Side-chain changes at an antibody interface with a Butyribacter intestini DNA-packaging protein

The target, a DNA-packaging protein from Butyribacter intestini: MAEITSKHRILCGLDSNDTSEDDVLSVYLKKAQNKVVKARYPFGCTDIQREETLDSYSENVDGLLVHYYNKIGADNETAHSDSGTSRTYMKDSDFLDDIVPVADVVL

The starting antibody Fv: VH: EVQLQQSGPELVKPGASVKMSCKASGYTIKYYPIHWNKQSHGKSLEWIGYIIPYLDEPGYNHKFKGKATLTVDKSSSTAYMDVRTLTSEDSAVYYCGRFARFAIQYWGQGTTLTVSS VL: DVLMTQTPLSLPVSLGDQASISCRSSQTLLDSNGISYLEWYLQKPGQSPKLLIYKVSNRFSGVPDRFSGSGSGTDFTLKISRVEAEDLGVYYCFQNTHLPYTFGGGTKLEIK

Folding the sequences together gives this model.
Amino acid sequence: MAEITSKHRILCGLDSNDTSEDDVLSVYLKKAQNKVVKARYPFGCTDIQREETLDSYSENVDGLLVHYYNKIGADNETAHSDSGTSRTYMKDSDFLDDIVPVADVVL
Amino acid sequence: EVQLQQSGPELVKPGASVKMSCKASGYTIKYYPIHWNKQSHGKSLEWIGYIIPYLDEPGYNHKFKGKATLTVDKSSSTAYMDVRTLTSEDSAVYYCGRFARFAIQYWGQGTTLTVSS
Amino acid sequence: DVLMTQTPLSLPVSLGDQASISCRSSQTLLDSNGISYLEWYLQKPGQSPKLLIYKVSNRFSGVPDRFSGSGSGTDFTLKISRVEAEDLGVYYCFQNTHLPYTFGGGTKLEIK
């Protein structure tokens, strides 16, 4: 899924028509989207709720996409991204803390 | 293309303050740290600090804490550095730089500050 | 603070020579994941620095493959296989593993 648009390329510092990184961006976009949805609906959601969340929290998704793209390679290790080392500027939580989770709603 | 356009040269007296700017274009400033570096004439570079625009959060080299203040205006895509209580030791070229993928990838052209009585 | 010591301070060369520049840190630059955040920048006269190498050995986009970086721990080297006129200037190593981030003193590559 995770279709990459010119907006995504520009956000990540690429020319709008440079598709050479689309496969990598698609992986990170999917990861960013899943993190945002999970932060909003820790107990699961419908497809409609997912789409509404991604629309409502598009800035959170964009921020995480840029964050993951800038950390390619060495940043796949959990300890590195979560270590709080002086080199790491941003954590996943920096993009998720303003998302208020919905209580368990199994309908 | 990514560009960082810095404000023009400054000639100021000791004890004053100066605020210099770094205007970004060709990318979305919000998501990328901006670093600031100082280079005194004929000397190496010193790292001053960074600002994370998304969080509006600066980090400073301890040598510059209280001397430099880093801010950003996301709506104008402009980062600022205010240097206070100027002395001749503050005379230098100051560079802003966009950090990504573990390095300062793009640098502004520099702002020359001269502190003279 | 991490002290970054570059040698030599000045490196006179003829065009087409190999050049080798050393950078030594006062502490290991390995983080907990075994990664060293060591970069090389070139500053030509009257210009701002430009990134050449990041994470010890990775060439930045558009950097010719005659530039190579190597090293680990505390000892790092930048090599230029065939010096061209556009390579002349001052080379700085930079570490961003430990706060505060620090530069080396610079190595001037110049025509002898």

Binder residues carry the prefix H: (heavy chain) or L: (light chain), and target residues have none. Numbering is sequential along each chain. All structures were computed, and every effect on binding was judged from a model's assessment of the interface, not measured.

The site combined a largely helical surface with the stretch from Ser81 to Met90. In the starting design, CDR-H1 lay against Leu11, Cys12 and the helix bearing Asp62 and Val66, while CDR-H2 reached Met90, Asp94 and Phe95. Both chains gathered around Arg87 and Tyr89. Each mutant was made from, and compared with, the best design so far, termed the baseline.

1. H:Tyr54Ile and L:Lys55Met replaced a CDR-H2 ring that rested on Phe95 and a CDR-L2 lysine that grazed Ile72. The mutant was expected to be a far weaker binder than the starting design. It could not be placed reliably on the target. Lost aromatic packing was a possible cause, although the changes were not separated.

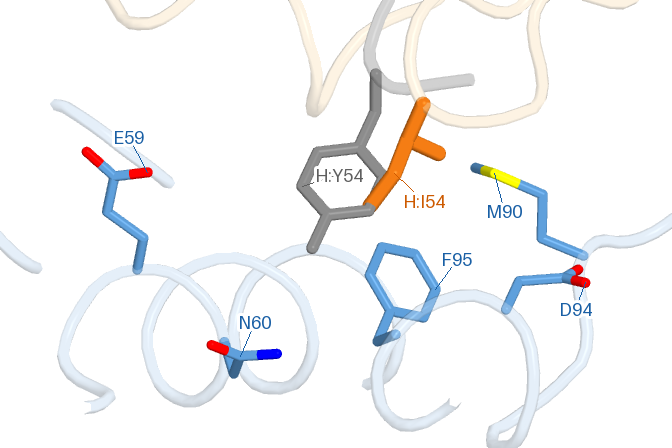
H:Tyr54Ile near Met90, Asp94 and Phe95, with the old side chain in gray, the new one in orange and target residues in blue. Only one of the repeated predictions is pictured each time, with dashes for its possible hydrogen bonds; the description keeps to bonds found in a majority of the models.

2. H:Lys30Tyr was paired with L:Leu99Tyr. The lysine had formed a salt bridge with Glu59, and the leucine had lain against Ser86. A much weaker binder was predicted, with no dependable arrangement of the complex. Removing the charge pair or crowding the target loop could have been responsible.

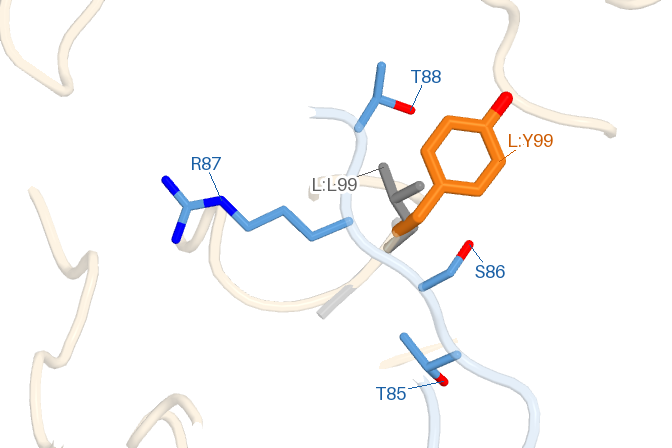
L:Leu99Tyr beside Thr85, Ser86, Arg87 and Thr88.

3. H:Ile52Leu altered a CDR-H2 residue in contact with Tyr89 and Met90, and L:Lys55Gln removed the charge near Ile72. This mutant was expected to be a stronger binder and became the baseline. The leucine only brushed Thr88 and Met90, as did the glutamine Gly73 and Ala74, so the new contacts did not explain the gain.

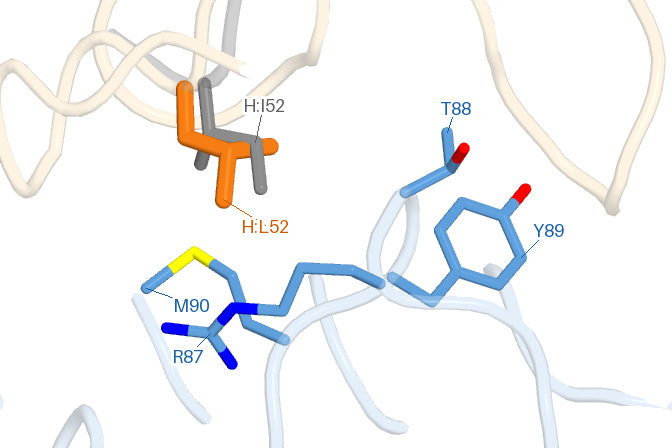
H:Ile52Leu with target residues Arg87 to Met90.

4. H:Phe102Gly, L:Tyr37Lys and L:Leu99Glu came together. In the baseline, the phenylalanine met Lys71, Ala74 and Tyr89, the tyrosine met Ala74, and the leucine skimmed Thr85 and Arg87. The prediction was a stronger binder, and all three were carried forward. H:Gly102 made little contact, L:Lys37 lay against Tyr89, and L:Glu99 hydrogen-bonded to the Arg87 backbone. Hydrogen bonds also appeared between H:His35 and Thr88 and between the L:Asn96 backbone and Ser86. Removing bulky rings may have let this stretch settle differently between the chains.

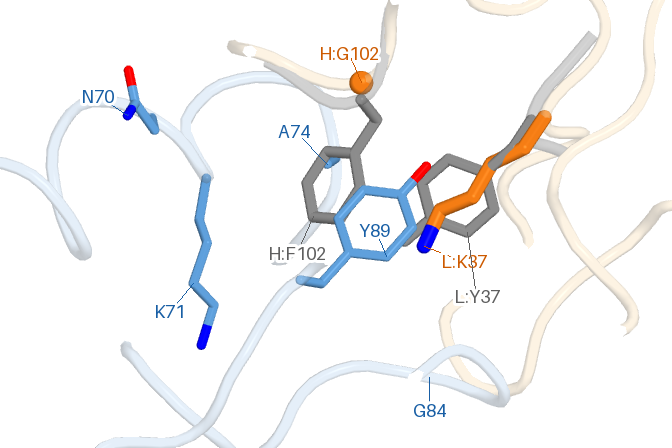
H:Phe102Gly and L:Tyr37Lys among Asn70, Lys71, Ala74 and Tyr89.

5. H:Tyr31Val shortened a CDR-H1 side chain that spanned Leu11, Asp62, Gly63 and Val66. On its own, it was expected to give a far weaker binder. The modelled binding position became uncertain, plausibly because valine could not cover the shallow surface that a glycine leaves on a helix.

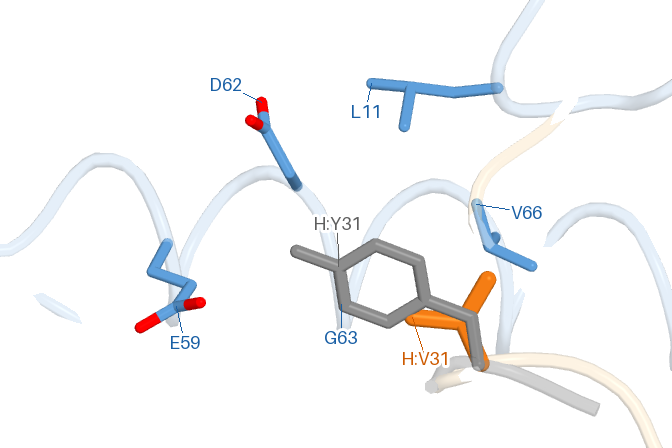
H:Tyr31Val facing Leu11, Asp62, Gly63 and Val66.

6. H:Tyr50Phe, H:Arg101Asp and L:Glu99Gly were combined. The tyrosine had contacted Arg87 and Thr88, the arginine had hydrogen-bonded to Tyr69 while touching Asn70 and Ile72, and the glutamate had bonded to the Arg87 backbone. The computed result was a much weaker binder. Without a trustworthy structure, the loss could not be traced to any one change.

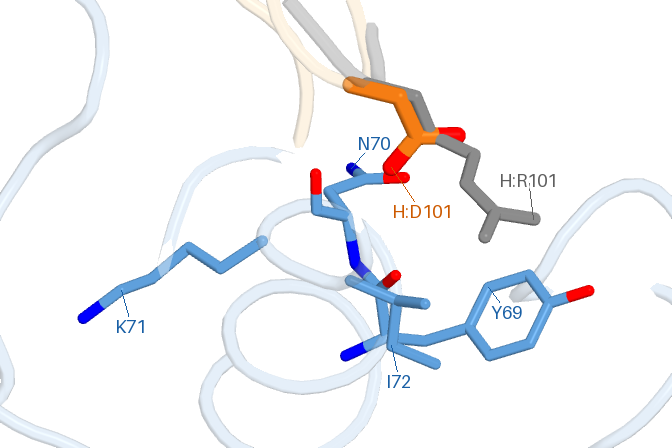
H:Arg101Asp near Tyr69, Asn70 and Ile72, with the mutant overlaid on the baseline pose.

7. H:Tyr54Leu and H:Phe99Tyr changed the rings lying against Phe95 and against Thr88 and Tyr89, respectively. A far weaker binder was expected, and its contacts could not be assigned. Leucine may have matched Phe95 poorly, or the added hydroxyl in CDR-H3 may have lacked room.

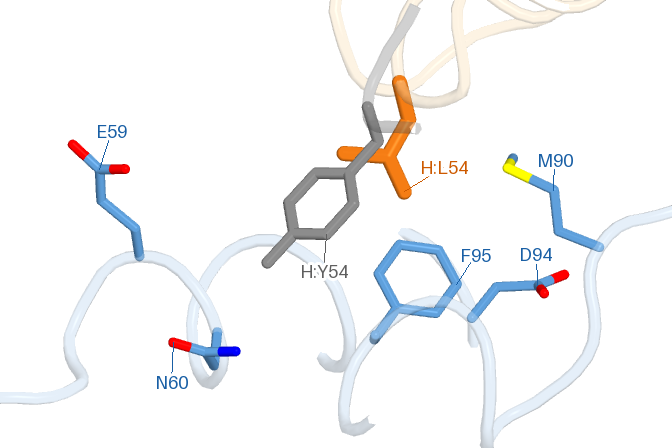
H:Tyr54Leu near Met90, Asp94 and Phe95.

8. L:Ser32Phe enlarged a CDR-L1 residue that only grazed Gly84. The mutant was predicted to be a much weaker binder. No reliable complex emerged, which suggested that a large hydrophobic ring did not fit beside this polar loop, however little the serine had touched it.

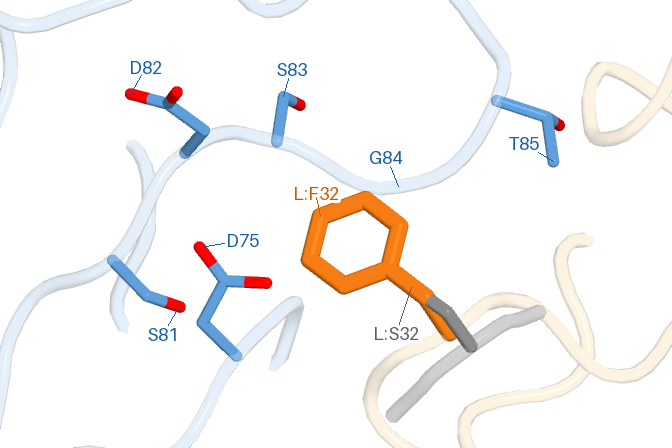
L:Ser32Phe beside Ser83, Gly84 and Thr85, superimposed on the baseline pose.

9. H:Pro33Asp introduced a charge where proline lightly touched Thr88. This was expected to make a far weaker binder, and the model left its placement unresolved. Proline may have helped shape CDR-H1, and a partly buried carboxylate would also have been costly to strip of water.

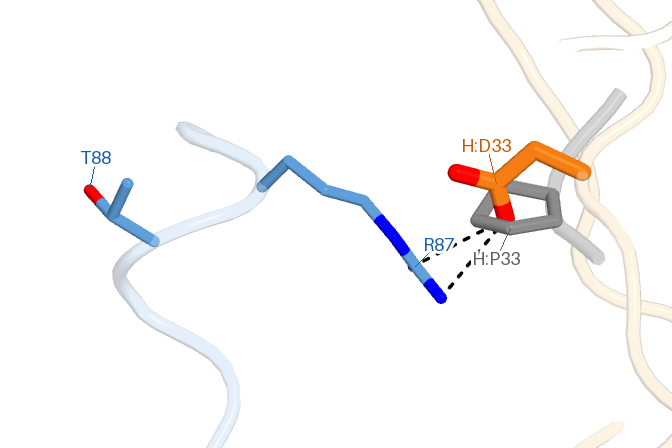
H:Pro33Asp next to Arg87 and Thr88.

10. H:Leu52Trp and L:Thr97Ile replaced a leucine resting on Arg87 and Met90 and a threonine whose backbone bonded to Ser86. A much weaker binder was predicted. The tryptophan hydrogen-bonded to the Arg87 backbone and covered Thr88, Tyr89 and Met90, while the isoleucine scarcely reached Ser86. However, the bonds from H:His35 to Thr88 and from the L:Asn96 backbone to Ser86 disappeared, and L:Lys37 left Tyr89. The large ring may have won its contacts at the expense of others.

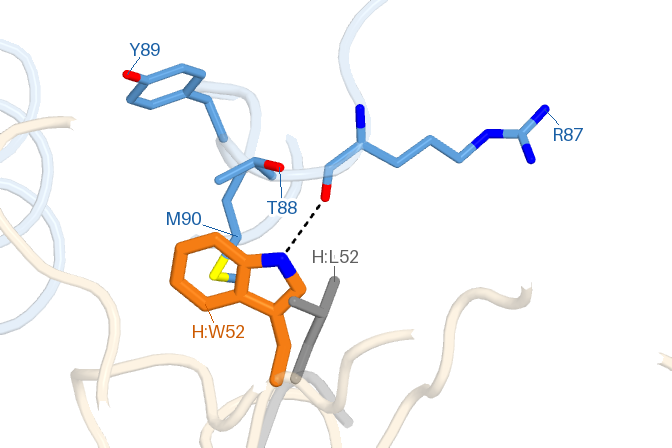
H:Leu52Trp with Arg87, Thr88, Tyr89 and Met90.

11. H:Tyr32Pro, H:Leu55Pro and H:Glu57Phe were made together. The tyrosine had bonded to the Leu11 backbone and touched Val66, the leucine had met Met90 and Asp94, and the glutamate had formed a salt bridge with Arg87. The mutant was expected to be a far weaker binder. Its binding mode was undefined; besides removing those side chains, the changes may have distorted the loops through proline's restricted backbone.

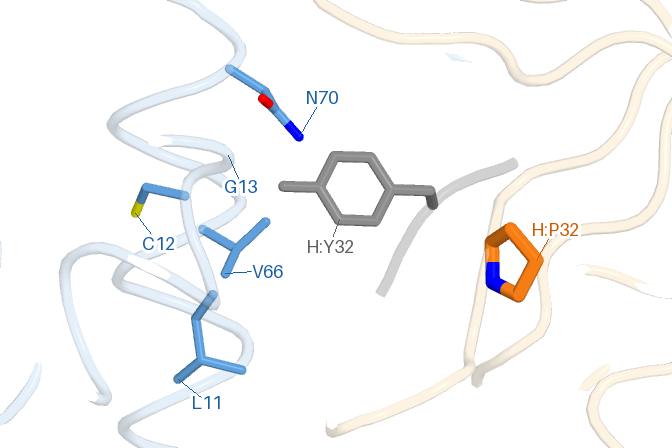
H:Tyr32Pro near Leu11, Cys12 and Val66, laid onto the baseline pose.

12. H:Leu52Ile restored the original residue where leucine contacted Arg87 and Met90. The reversion was predicted to be a weaker binder, so leucine stayed. Isoleucine kept the same partners and some contacts appeared elsewhere, but L:Asn96, L:Thr97 and L:Glu99 lost hydrogen bonds to Tyr89, Ser86 and Arg87, respectively. Side-chain branching here seemed to influence how the target met CDR-L3.

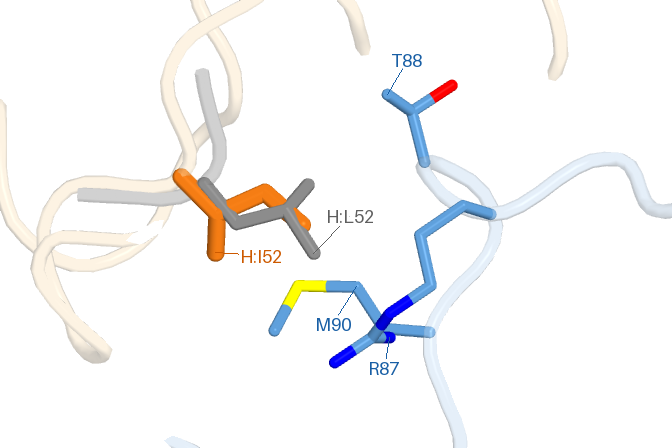
H:Leu52Ile beside Arg87, Thr88 and Met90.

13. H:Arg101Ala and L:Thr97Glu changed the arginine that engaged Tyr69, Asn70 and Ile72 and the threonine whose backbone bonded to Ser86. A comparable binder was expected, and the baseline was retained. Alanine just reached Asn70, and glutamate brushed Thr85 and Ser86. The former contacts appeared dispensable, unless the changes offset each other.

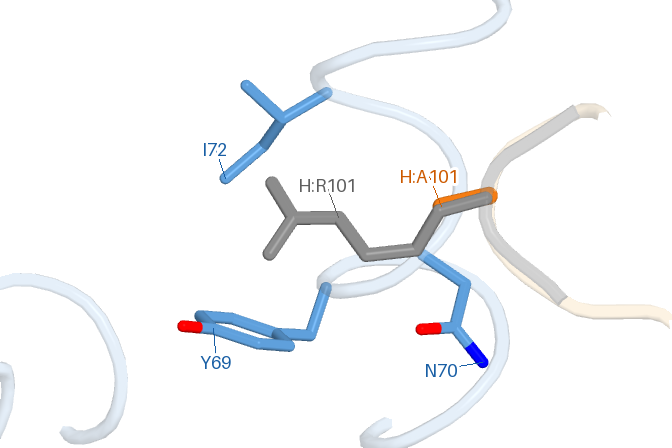
H:Arg101Ala opposite Tyr69, Asn70 and Ile72.

14. H:Tyr31His put a smaller, more polar ring in place of the tyrosine covering Leu11, Asp62, Gly63 and Val66. The prediction was a far weaker binder, with no credible placement. Taken with the valine mutant, this suggested that the patch needed tyrosine's breadth, and that neither hydrophobicity nor aromaticity alone sufficed.

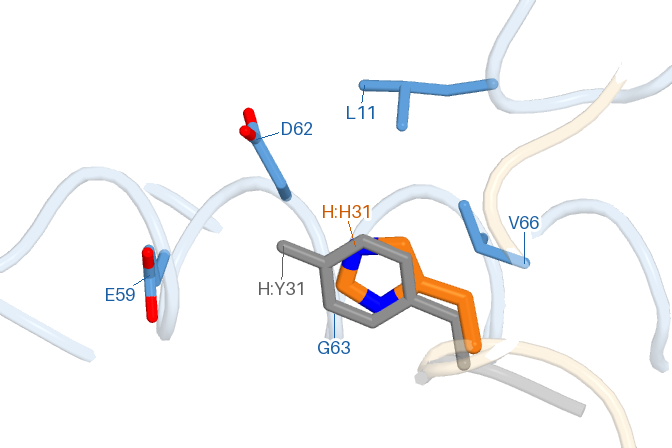
H:Tyr31His among Leu11, Asp62, Gly63 and Val66.

15. H:Glu57Thr and H:Arg101Ile replaced the salt-bridge partner of Arg87 and the hydrogen-bond partner of Tyr69. Together they were expected to yield a weaker binder. Threonine found no consistent contact and isoleucine rested on Asn70, while H:Leu52 parted from Arg87 and L:Thr97 lost its bond to Ser86. Since alanine had been tolerated in place of H:Arg101, the missing salt bridge was the likelier cause, though it was not isolated.

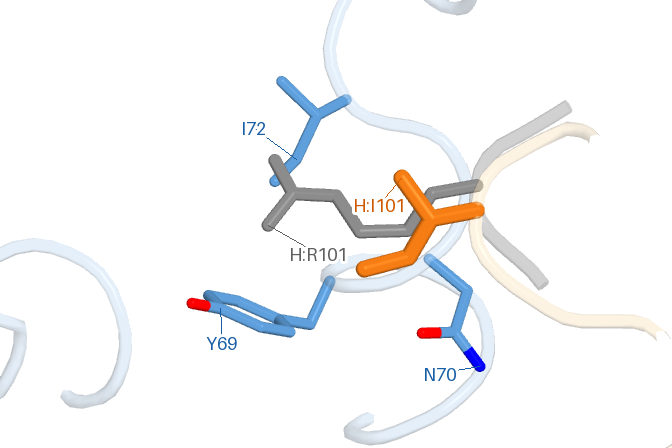
H:Arg101Ile with Tyr69, Asn70 and Ile72.

16. L:Asn33Asp added a negative charge at a CDR-L1 position that had no persistent target contact in the baseline. The mutant was expected to be a stronger binder and became the new baseline. Aspartate lay against Gly84. H:Pro33 gained contact with Thr88 and Met90, and H:Leu52 with Thr88, whereas H:Leu52 and H:Leu55 left Met90 and L:Asn96 lost its bond to Tyr89. Charge without added bulk may have favored a better seating of the loop.

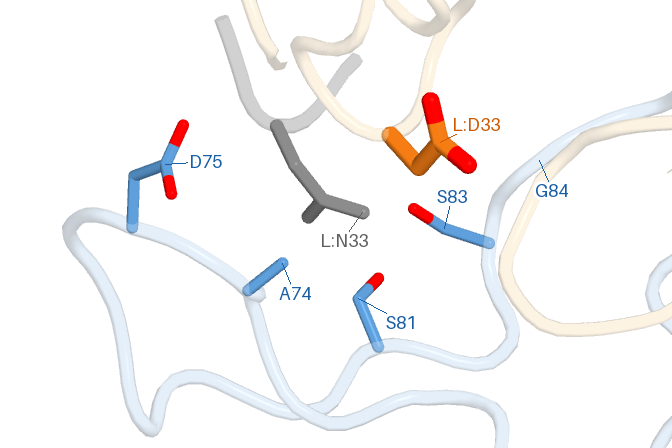
L:Asn33Asp near Ser81, Ser83 and Gly84.

17. H:Phe99Ile, L:Asp33Tyr and L:Tyr54Phe altered the ring against Thr88 and Tyr89, the aspartate at Gly84, and a framework residue without stable target contact. A much weaker binder was predicted. Isoleucine retained only Thr88, the new tyrosine met Ser83, and L:Phe54 remained unengaged. H:Pro33, H:His35 and H:Tyr50 all lost interactions with Thr88, so a looser hold on that residue was a plausible cause.

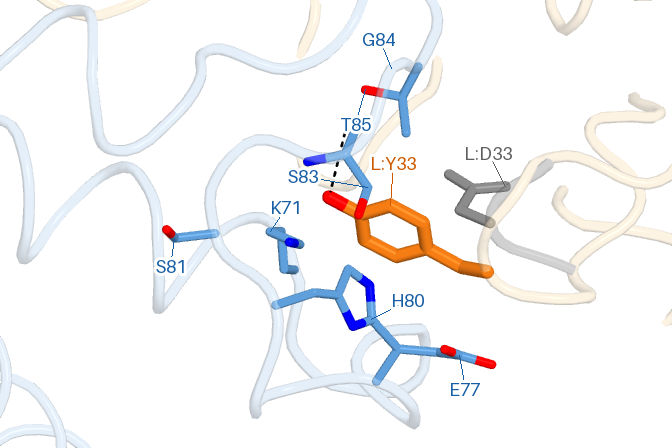
L:Asp33Tyr near His80, Ser81, Ser83 and Gly84.

18. H:Tyr54Asn, H:Phe99Tyr and H:Arg101Glu changed the residues contacting Phe95, the Thr88–Tyr89 pair and the Tyr69–Asn70 pair, respectively. This mutant was expected to be a far weaker binder, and its complex was too uncertain to interpret. Each change resembled one in an earlier unfavorable combination, so any could have contributed.

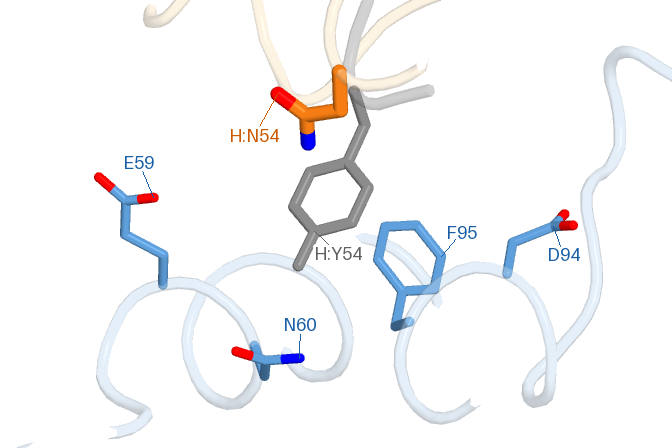
H:Tyr54Asn near Asp94 and Phe95, overlaid on the baseline pose.

The best design overall was mutant 16, which carried H:Ile52Leu, H:Phe102Gly, L:Asn33Asp, L:Tyr37Lys, L:Lys55Gln and L:Leu99Glu. Its interface was modelled with confidence, and it was expected to be a far stronger binder than the starting Fv.

Its sequence: VH: EVQLQQSGPELVKPGASVKMSCKASGYTIKYYPIHWNKQSHGKSLEWIGYILPYLDEPGYNHKFKGKATLTVDKSSSTAYMDVRTLTSEDSAVYYCGRFARGAIQYWGQGTTLTVSS VL: DVLMTQTPLSLPVSLGDQASISCRSSQTLLDSDGISKLEWYLQKPGQSPKLLIYQVSNRFSGVPDRFSGSGSGTDFTLKISRVEAEDLGVYYCFQNTHEPYTFGGGTKLEIK

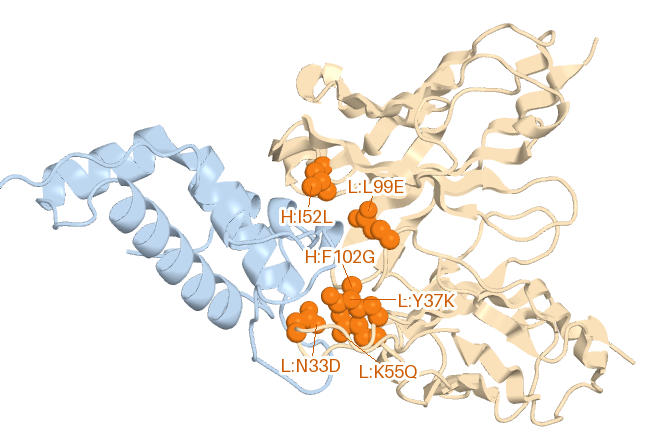
The whole final complex, with the target in pale blue, the binder in pale orange and side chains that differ from the start as orange spheres.

On the helical surface, the predictions favored a broad aromatic side chain, H:Tyr31, over Leu11, Gly63 and Val66. Beside it, H:Lys30 paired with Glu59 and H:Tyr32 bonded to the Leu11 backbone. They also favored keeping H:Tyr54 against Phe95, H:Phe99 against Thr88 and Tyr89, and the acidic H:Glu57 opposite Arg87, although these three, like H:Lys30 and H:Tyr32, were changed only in combinations.

Along Ser83 to Met90, the predictions favored leucine at H:52, aspartate at L:33 and, as a group, glycine at H:102, lysine at L:37 and glutamate at L:99. Polar partners held this stretch in the final model: L:Asp31, L:Ser32, L:Asn96, L:Thr97 and L:Tyr101 hydrogen-bonded along Ser83 to Arg87, H:His35 to Thr88, and L:Gln55 to Tyr89. The clearest things to avoid were a smaller residue at H:31, an acid at H:33 and a bulky ring at L:32. Large rings at H:52 or L:33 and acids at H:101 were also suspect, having appeared only in combinations predicted to bind far more weakly.